User: The target is 3-isopropylmalate dehydratase: MPVREIRGRAIPLPGNDIDTDRIIPGRFLRCVTFEGLEKHVFEDDRQQYEDHPFNQERYRGASILVVERNFGCGSSREHAPQALFRWGIRAIVGISFGEIFFSNCTAIGIPCLTLDESDAYWLLETVSHHPDEELSIDLETVTIRMGERTLRATMPEGARQQFLQGTWDSTQTLLEAGEAIDRLARRLPYIAGF
The starting nanobody is: EVQLVESGGGVVQPGGSLRLSCAASGFSFIYNGGSWVRQAPGKGPEWVSSIRIVVEYTMYADSVKGRFTISRDNSKNTLYLQMNSLRPEDTALYYCAKDQDGGDKFDRSSQGTLVTVSS

This is the structural model for those sequences.
């Protein structure tokens, strides 16, 4: 399924180097399926900080995650993008991403867009003060609009074309081709409607 | 049950330095930001400095720019104010608060810490 535009409210998560173990603790990776994984997204951080953004009522229903540097660093865990998707996240905007995390997000239909530092900081702060304001992400122009402000973002052209053409879902294609499911296909199991 | 505990105040000569601390419980500076406010004798509260949820995003009142530096230690949930080149007009009760960009912000909920700058 093509992805051209994402509209939604945002949830800000400050901090650099938020690794995949923080996104979804390793103890939850023993499951055969991704069912229920959203209950444990950021679980350790959320238990440590009652006011963690994922615990705050004002961000309930947000679908755009705003982050800083090196989000999703660490081990290559497809469970982290899956947990975020099942929680309700449909796009991630930040300064930079772990390379494998970025690829795993693309493979399940979550676009990751990069902003320069000043724009990312502005967006983080603005969302924290205006949590009801909707963002519009346009993958044709690679822009993020909030009110009258338009931010220019970047993303690798290959990933952008996969979203625009709907070819990001290699798992569904492989599953439809029969019994031979390779390792790539095991990384994509839950993207319904793609 | 927000609790804020300030420390580090004292008596210092003009030109001196002090470092104030504010330990918080019941909320997190990392997810709410924080501010320093001061109240001189016989005057209303004056905003001094804020640090936002993005730690690089700091703001200062014109009267303290270049002399004061706000910072925080997220692991200790503690806000700091490094005060250099102190002047007699910096004499005040200093207290910390959540970042107060969107409402009635400067209510003191703690004792604060007294800074006196005099010869």
């Amino acid at each position: 399924m093509p992805v051209r535009e994402i509209r939604g409210r945002a949830i800000p998560l400050p901090g650099n180097d938020i690794d995949t173990d923080r996104i979804i603790p390793g103890r939850f990776l023993r499951c055969v399926t991704f069912e229920g994984l959203e209950k444990h997204v950021f679980e350790d951080d959320r238990q440590q900080y009652e006011d963690h953004p994922f615990n705050q009522e004002r961000y309930r229903g947000a679908s755009i995650l705003v982050v800083e540097r090196n989000f999703g660093c660490g081990s290559s865990r497809e469970h982290a993008p899956q947990a975020l998707f099942r929680w309700g996240i449909r796009a991630i905007v930040g300064i930079s991403f772990g390379e494998i995390f970025f690829s795993n997000c693309t493979a399940i239909g979550i676009p990751c867009l990069t902003l320069d530092e000043s724009d990312a900081y502005w967006l983080l702060e603005t969302v924290s003060h205006h949590p009801d304001e909707e963002l519009s992400i346009d993958l044709e122009t690679v822009t993020i609009r909030m009110g009258e402000r338009t931010l220019r973002a970047t993303m690798p052209e290959g990933a952008r074309q996969q979203f625009l053409q709907g070819t990001w879902d290699s798992t569904q294609t492989l599953l439809e081709a029969g019994e031979a499911i390779d390792r790539l296909a095991r990384r994509l199991p839950y993207i319904a409607g793609f | 049950e927000v609790q804020l505990v300030e420390s580090g105040g004292g008596v210092v000569q003009p030109g001196g330095s002090l470092r104030l601390s504010c330990a918080a419980s019941g909320f997190s500076f990392i997810y709410n930001g924080g501010s320093w406010v001061r109240q001189a004798p016989g005057k209303g509260p004056e905003w001094v400095s804020s640090i936002r949820i993005v730690v690089e995003y700091t703001m200062y009142a014109d009267s303290v720019k270049g002399r004061f530096t706000i910072s925080r230690d997220n692991s200790k949930n503690t806000l700091y104010l490094q005060m250099n080149s102190l002047r007699p007009e910096d004499t005040a009760l200093y207290y910390c608060a959540k970042d107060q960009d969107g409402g009635d912000k400067f209510d003191r909920s703690s004792q604060g810490t007294l800074v006196t700058v005099s010869s």
Where do they meet?

Expert: Every structure and binding outcome here comes from computation rather than experiment. Numbering is sequential along each chain, not an antibody scheme.

Binder S28, Y31 and N32 meet the target loop carrying Y49 and D51, with Y31 also reaching target P14 and P53. Binder R52, I53, V54, E56 and Y57 lie along the target helix bearing Y121, L124, E125 and H129. Each round is compared with the parent, the best design so far.

User: Binder Y31 rests against target P14, Y49, H52 and P53. Binder I53 touches target P12, P14 and L124, and its backbone hydrogen-bonds to E125. What do Y31N and I53N do?

Expert: The pair ranks far worse, and the nanobody cannot be placed reliably. Two small polar side chains probably cannot cover these largely nonpolar surfaces, though neither change is tested alone.

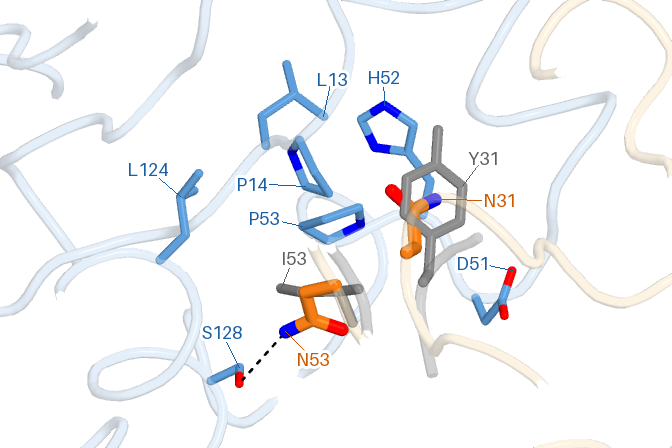
Y31N and I53N near target P14, P53 and L124, with old side chains gray, new ones orange and target residues blue. Each close-up shows one of several predicted models, with close polar atoms joined by dashes; the description keeps to bonds found in a majority of the models.

User: Binder N32 hydrogen-bonds to target D51, and binder Y57 leans on target E125. What about N32H with Y57V?

Expert: This design ranks better and becomes the parent. H32 keeps the hydrogen bond and also packs against D51, while V57 meets target Y121. A ring that can both bond and pack may suit D51, and valine may suit the aromatic surface, but either could supply the gain.

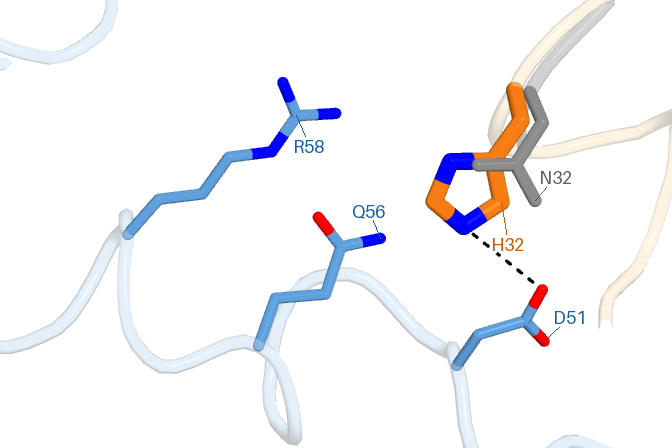
N32H beside target D51, Q56 and R58.

User: Binder Y31 now touches target D51 too. Binder E56 contacts target Y121, close to the like charge of E68. How do Y31L and E56I fare?

Expert: They are strongly disfavored by the calculation, and no dependable pose emerges. Any relief of charge repulsion may be outweighed by losing the tyrosine ring.

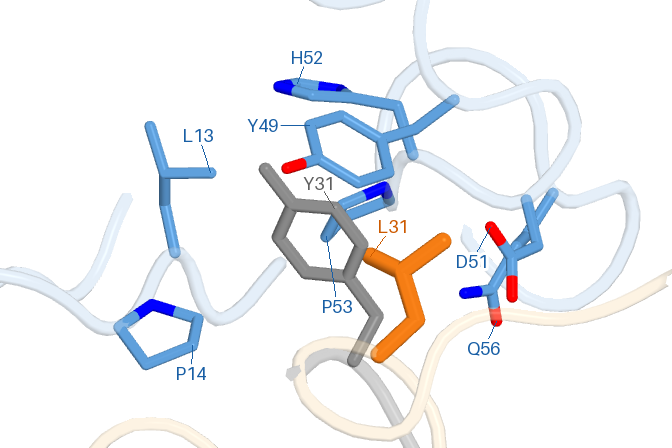
Y31L laid onto the parent's pose, among target P14, Y49, H52 and P53.

User: Binder R52 touches target E125 and hydrogen-bonds to H129. Binder V54 sits against target Y121, L124 and E125, bonding to E125 through its backbone. What follows from R52H and V54Y?

Expert: The variant is predicted to bind far worse, with its placement uncertain. Tyrosine may be too bulky for valine's space against the helix, although R52H could contribute.

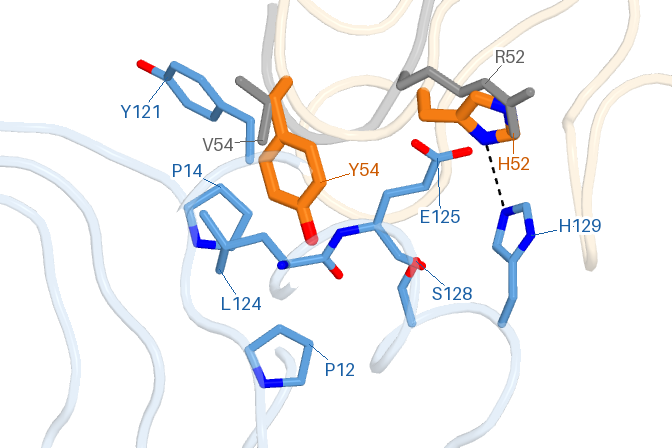
V54Y and R52H by target Y121, L124, E125 and H129.

User: Binder S28 touches target Y49 and hydrogen-bonds to D51 through both backbone and side chain. And S28K?

Expert: It ranks much lower. K28 keeps the Y49 contact and the backbone bond, and binder I30 gains contact with target P14, but the side-chain bond disappears. Despite its opposite charge, lysine forms no salt bridge with D51, which suggests that a short, well-placed hydroxyl matters more.

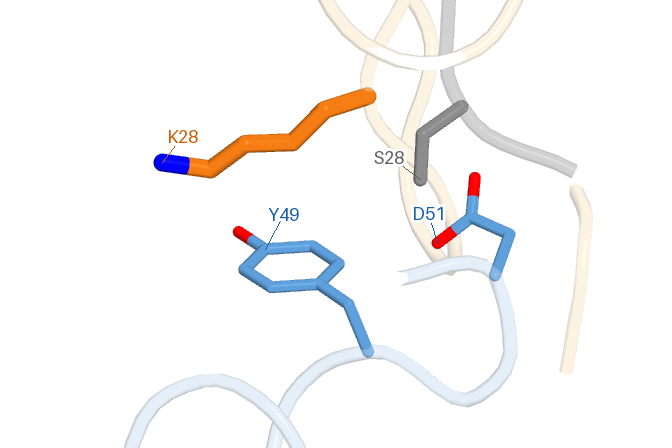
S28K next to target Y49 and D51.

User: Binder D101 makes a salt bridge with target R58. What happens with D101N?

Expert: The ranking is about the same, so the parent stays. N101 only grazes target R58, S128 and H129. The bridge apparently adds little, perhaps because water competes for both charges.

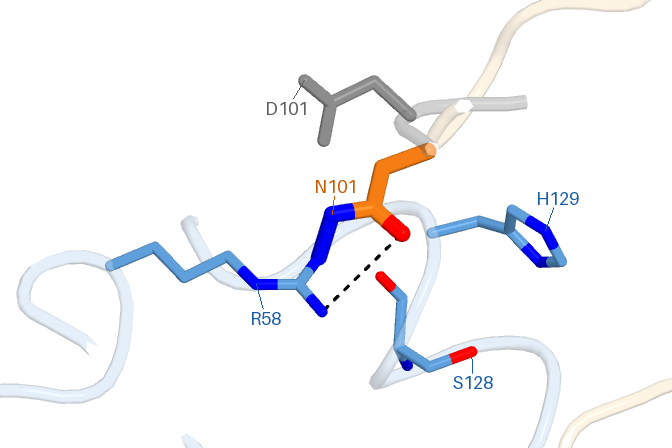
D101N with target R58, S128 and H129.

User: Binder F27 just brushes target D51. How does F27N compare?

Expert: It ranks worse. N27 settles against D51, but binder R52 loses its bond to target H129, and binder I53 leaves target P12. Phenylalanine may support the binder loop's shape, so replacing it could shift distant contacts.

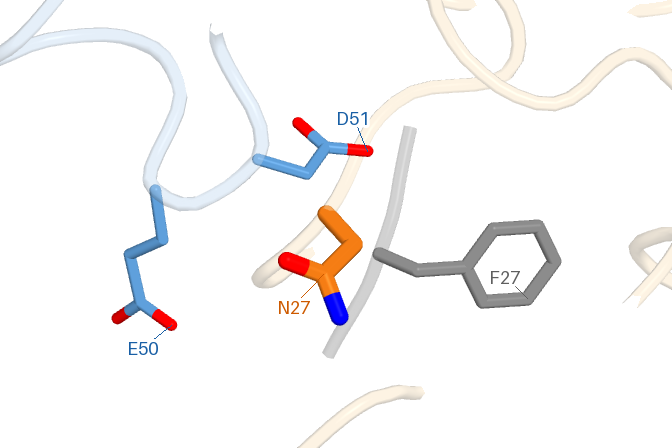
F27N near target E50 and D51.

User: Binder Y31 lies among target P14, Y49 and D51 to P53, while binder R52 meets target E125 and H129. Suppose the changes are Y31I and R52Y?

Expert: Predicted binding is far worse, without a trustworthy pose to inspect. Isoleucine is nonpolar but lacks the flat face that may suit this patch. The part played by R52Y is unresolved.

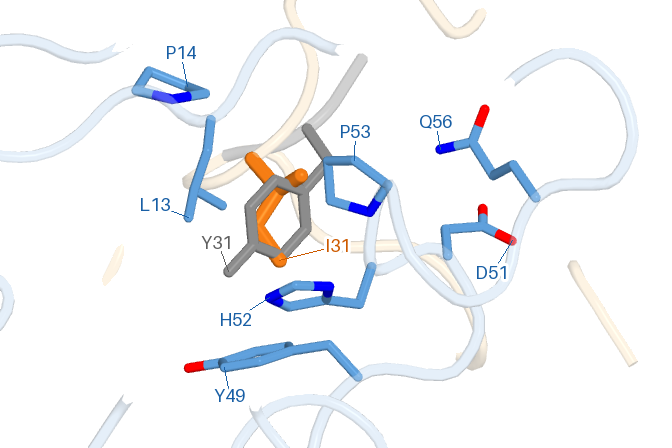
Y31I among target P14, Y49, H52 and P53.

User: Binder S28 and Y31 both contact target Y49 and D51. What of S28Y with Y31M?

Expert: Together they rank far lower, and the model finds no convincing arrangement. A large ring at 28 may crowd the loop, while flexible methionine may substitute poorly for the ring at 31.

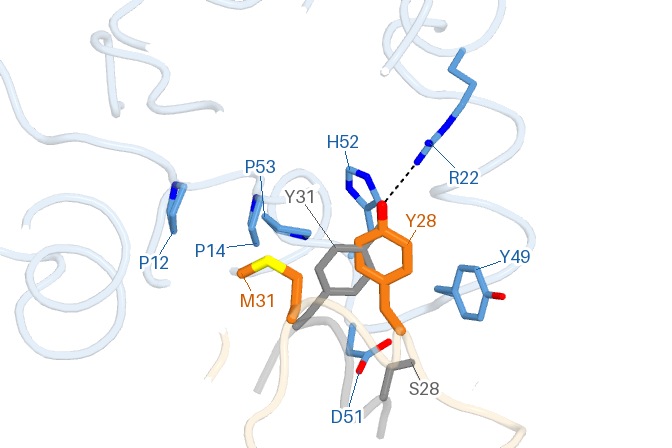
Y31M and S28Y around target P14, Y49 and D51.

User: Binder D101 still pairs with the opposite charge of target R58. What does D101E do?

Expert: It ranks about level with the parent and is not kept. The longer E101 rests against target H129 instead of bridging to R58, again suggesting that the bridge is dispensable.

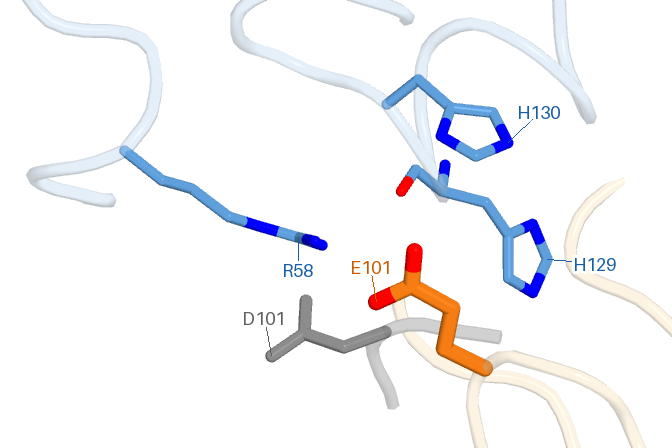
D101E near target R58, H129 and H130.

User: Binder F27 skims target D51, and binder E56 touches target Y121 near E68. What do F27R and E56Y give?

Expert: The calculation disfavors them. R27 packs against D51 and Y56 against Y121. Binder G26 and H32 gain hydrogen bonds to target E50 and Q56 respectively, and binder I30 reaches target P14. However, binder S28 loses its side-chain bond to D51, and binder I53 leaves target P12 and P14. The lost contacts seem to matter more than the new ones.

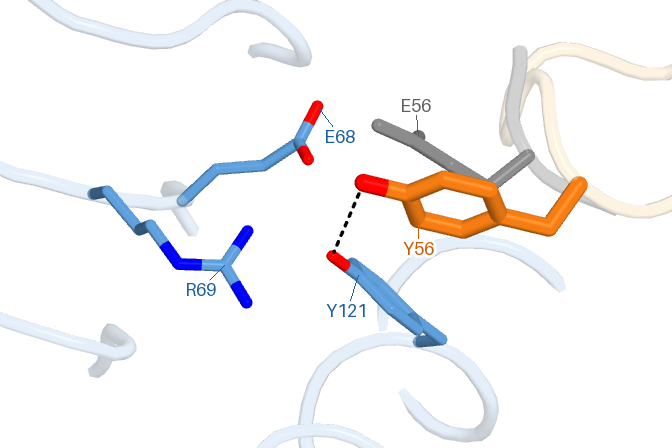
E56Y beside target E68, R69 and Y121.

User: Binder I30 lightly touches target P14 and Y49, while binder V55 has no consistent contact. How do I30M and V55K turn out?

Expert: The pair is predicted to bind better, and both changes carry forward. M30 packs against target Y49, plausibly because its longer, flexible side chain reaches the ring more easily. K55 finds no lasting partner, so the contacts do not explain any share it has in the gain.

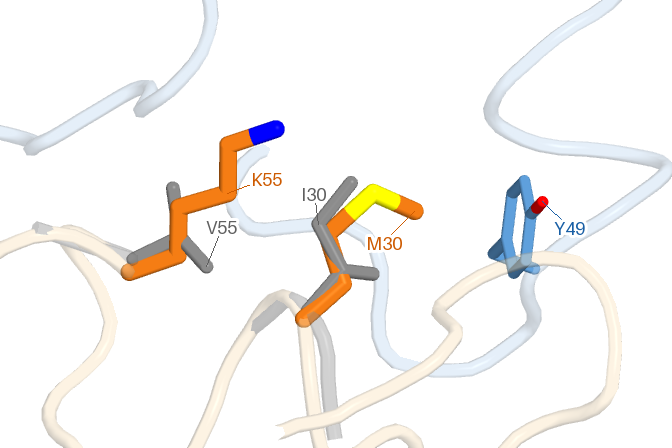
I30M and V55K shown with target Y49.

User: In this parent, binder D101 lies against target H129. What about D101G?

Expert: Predicted binding is essentially unchanged, and D101 stays. G101 hardly reaches H129. Even removing the side chain has little effect, so this position appears peripheral.

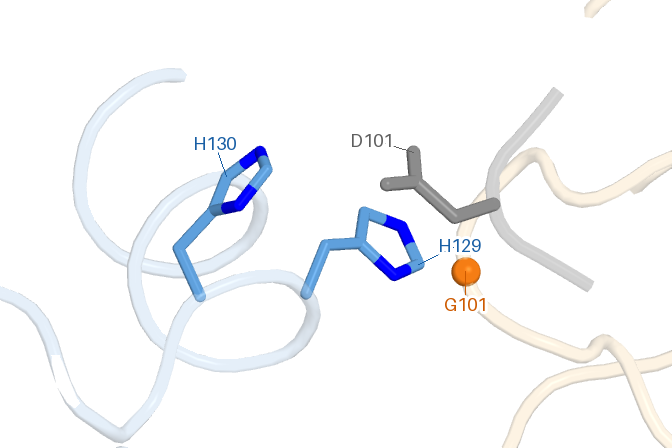
D101G by target H129 and H130.

User: Binder S28 holds target D51 through backbone and side-chain hydrogen bonds, and binder M30 meets target Y49. What comes of S28T with M30I?

Expert: This variant ranks lower. T28 keeps those bonds and adds packing against Y49 and D51, while I30 also contacts Y49, so the contacts offer no clear explanation. Threonine's extra methyl may fit awkwardly, or isoleucine may cover Y49 less well than methionine.

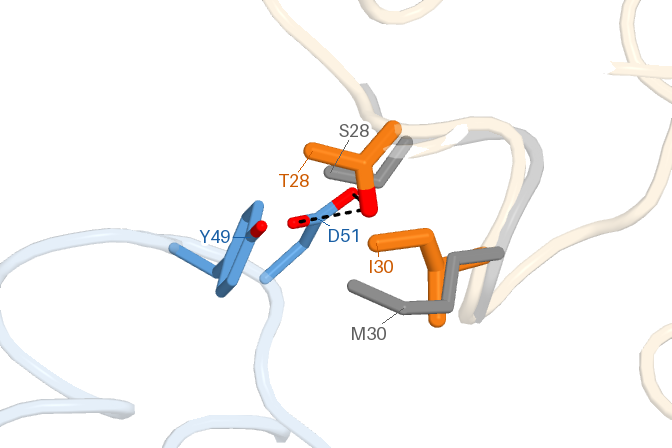
S28T and M30I next to target Y49 and D51.

User: Binder R52 now lies against target E125 and H129 without a hydrogen bond. How does R52G fare?

Expert: It is favored by the calculation and joins the parent. G52 only brushes E125, but neighboring binder I53 gains contact with target L124. Removing a bulky side chain, or freeing the backbone, may let the binder loop settle against the helix. The histidine and tyrosine tried here earlier, each with another change, would offer no such freedom.

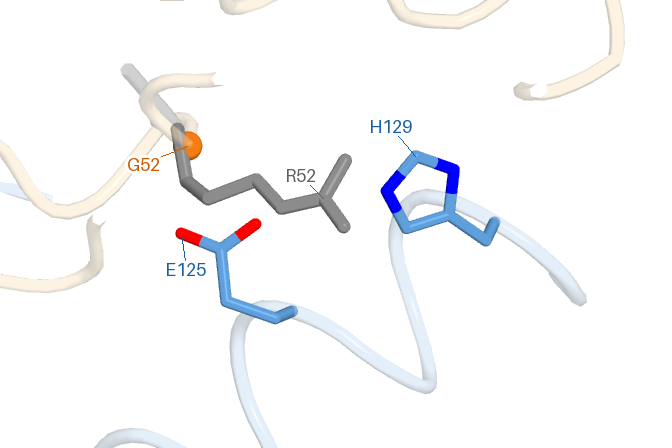
R52G beside target E125 and H129.

User: Binder Y31 still spans target P14, Y49 and D51 to P53, and binder E56 meets target Y121 near E68. What happens with Y31T and E56N?

Expert: The design ranks far worse. T31 hydrogen-bonds to the backbone and side chain of target D51 and packs against it, but gives up P14, Y49, H52 and P53. N56 scarcely reaches Y121. New hydrogen bonds probably cannot replace the ring's broad coverage, though the loss at 56 may also count.

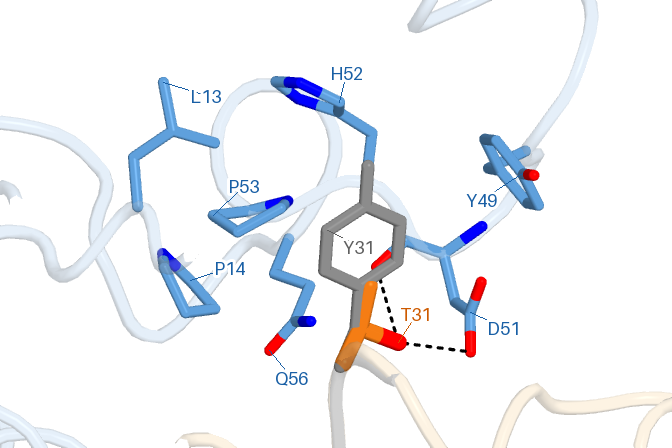
Y31T among target P14, Y49, D51, H52 and P53.

User: Which design is best overall?

Expert: The one carrying I30M, N32H, R52G, V55K and Y57V ranks far better than the start, with a confidently predicted interface. Its sequence is: EVQLVESGGGVVQPGGSLRLSCAASGFSFMYHGGSWVRQAPGKGPEWVSSIGIVKEVTMYADSVKGRFTISRDNSKNTLYLQMNSLRPEDTALYYCAKDQDGGDKFDRSSQGTLVTVSS

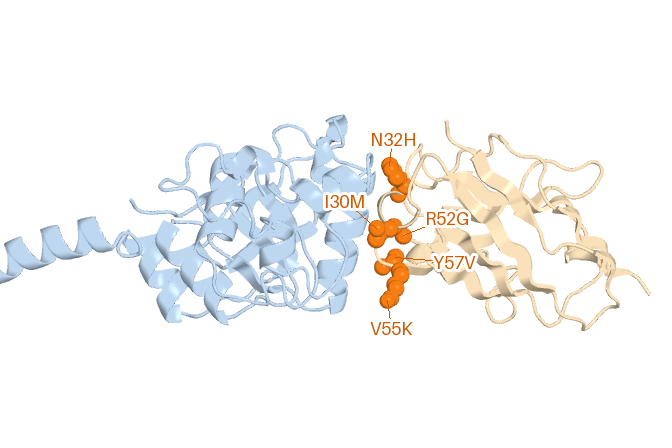
The whole final complex, with the target pale blue, the binder pale orange and side chains that differ from the start as orange spheres.

User: What does this target want from a binder?

Expert: At the target's Y49 and D51 loop, the predictions favor a small hydroxyl at binder S28, a long nonpolar side chain at M30, a broad aromatic ring at Y31 and a hydrogen-bonding ring at H32. Every replacement of Y31 ranks far worse, though always alongside another change.

Along the target helix from Y121 to S128, they favor compact nonpolar side chains at binder I53, V54 and V57, with glycine at 52 and the backbones of 53 and 54 bonding to target E125. Binder Q100 adds a hydrogen bond to target R58, while position 101 tolerates every change tried.

The predictions argue against bulk at binder 28 or 52, and probably 54, and against polar replacements for F27 or, less certainly, I53. Binder E56 remains near the like charge of target E68, but no round changes it alone, so whether relieving that repulsion helps is unknown.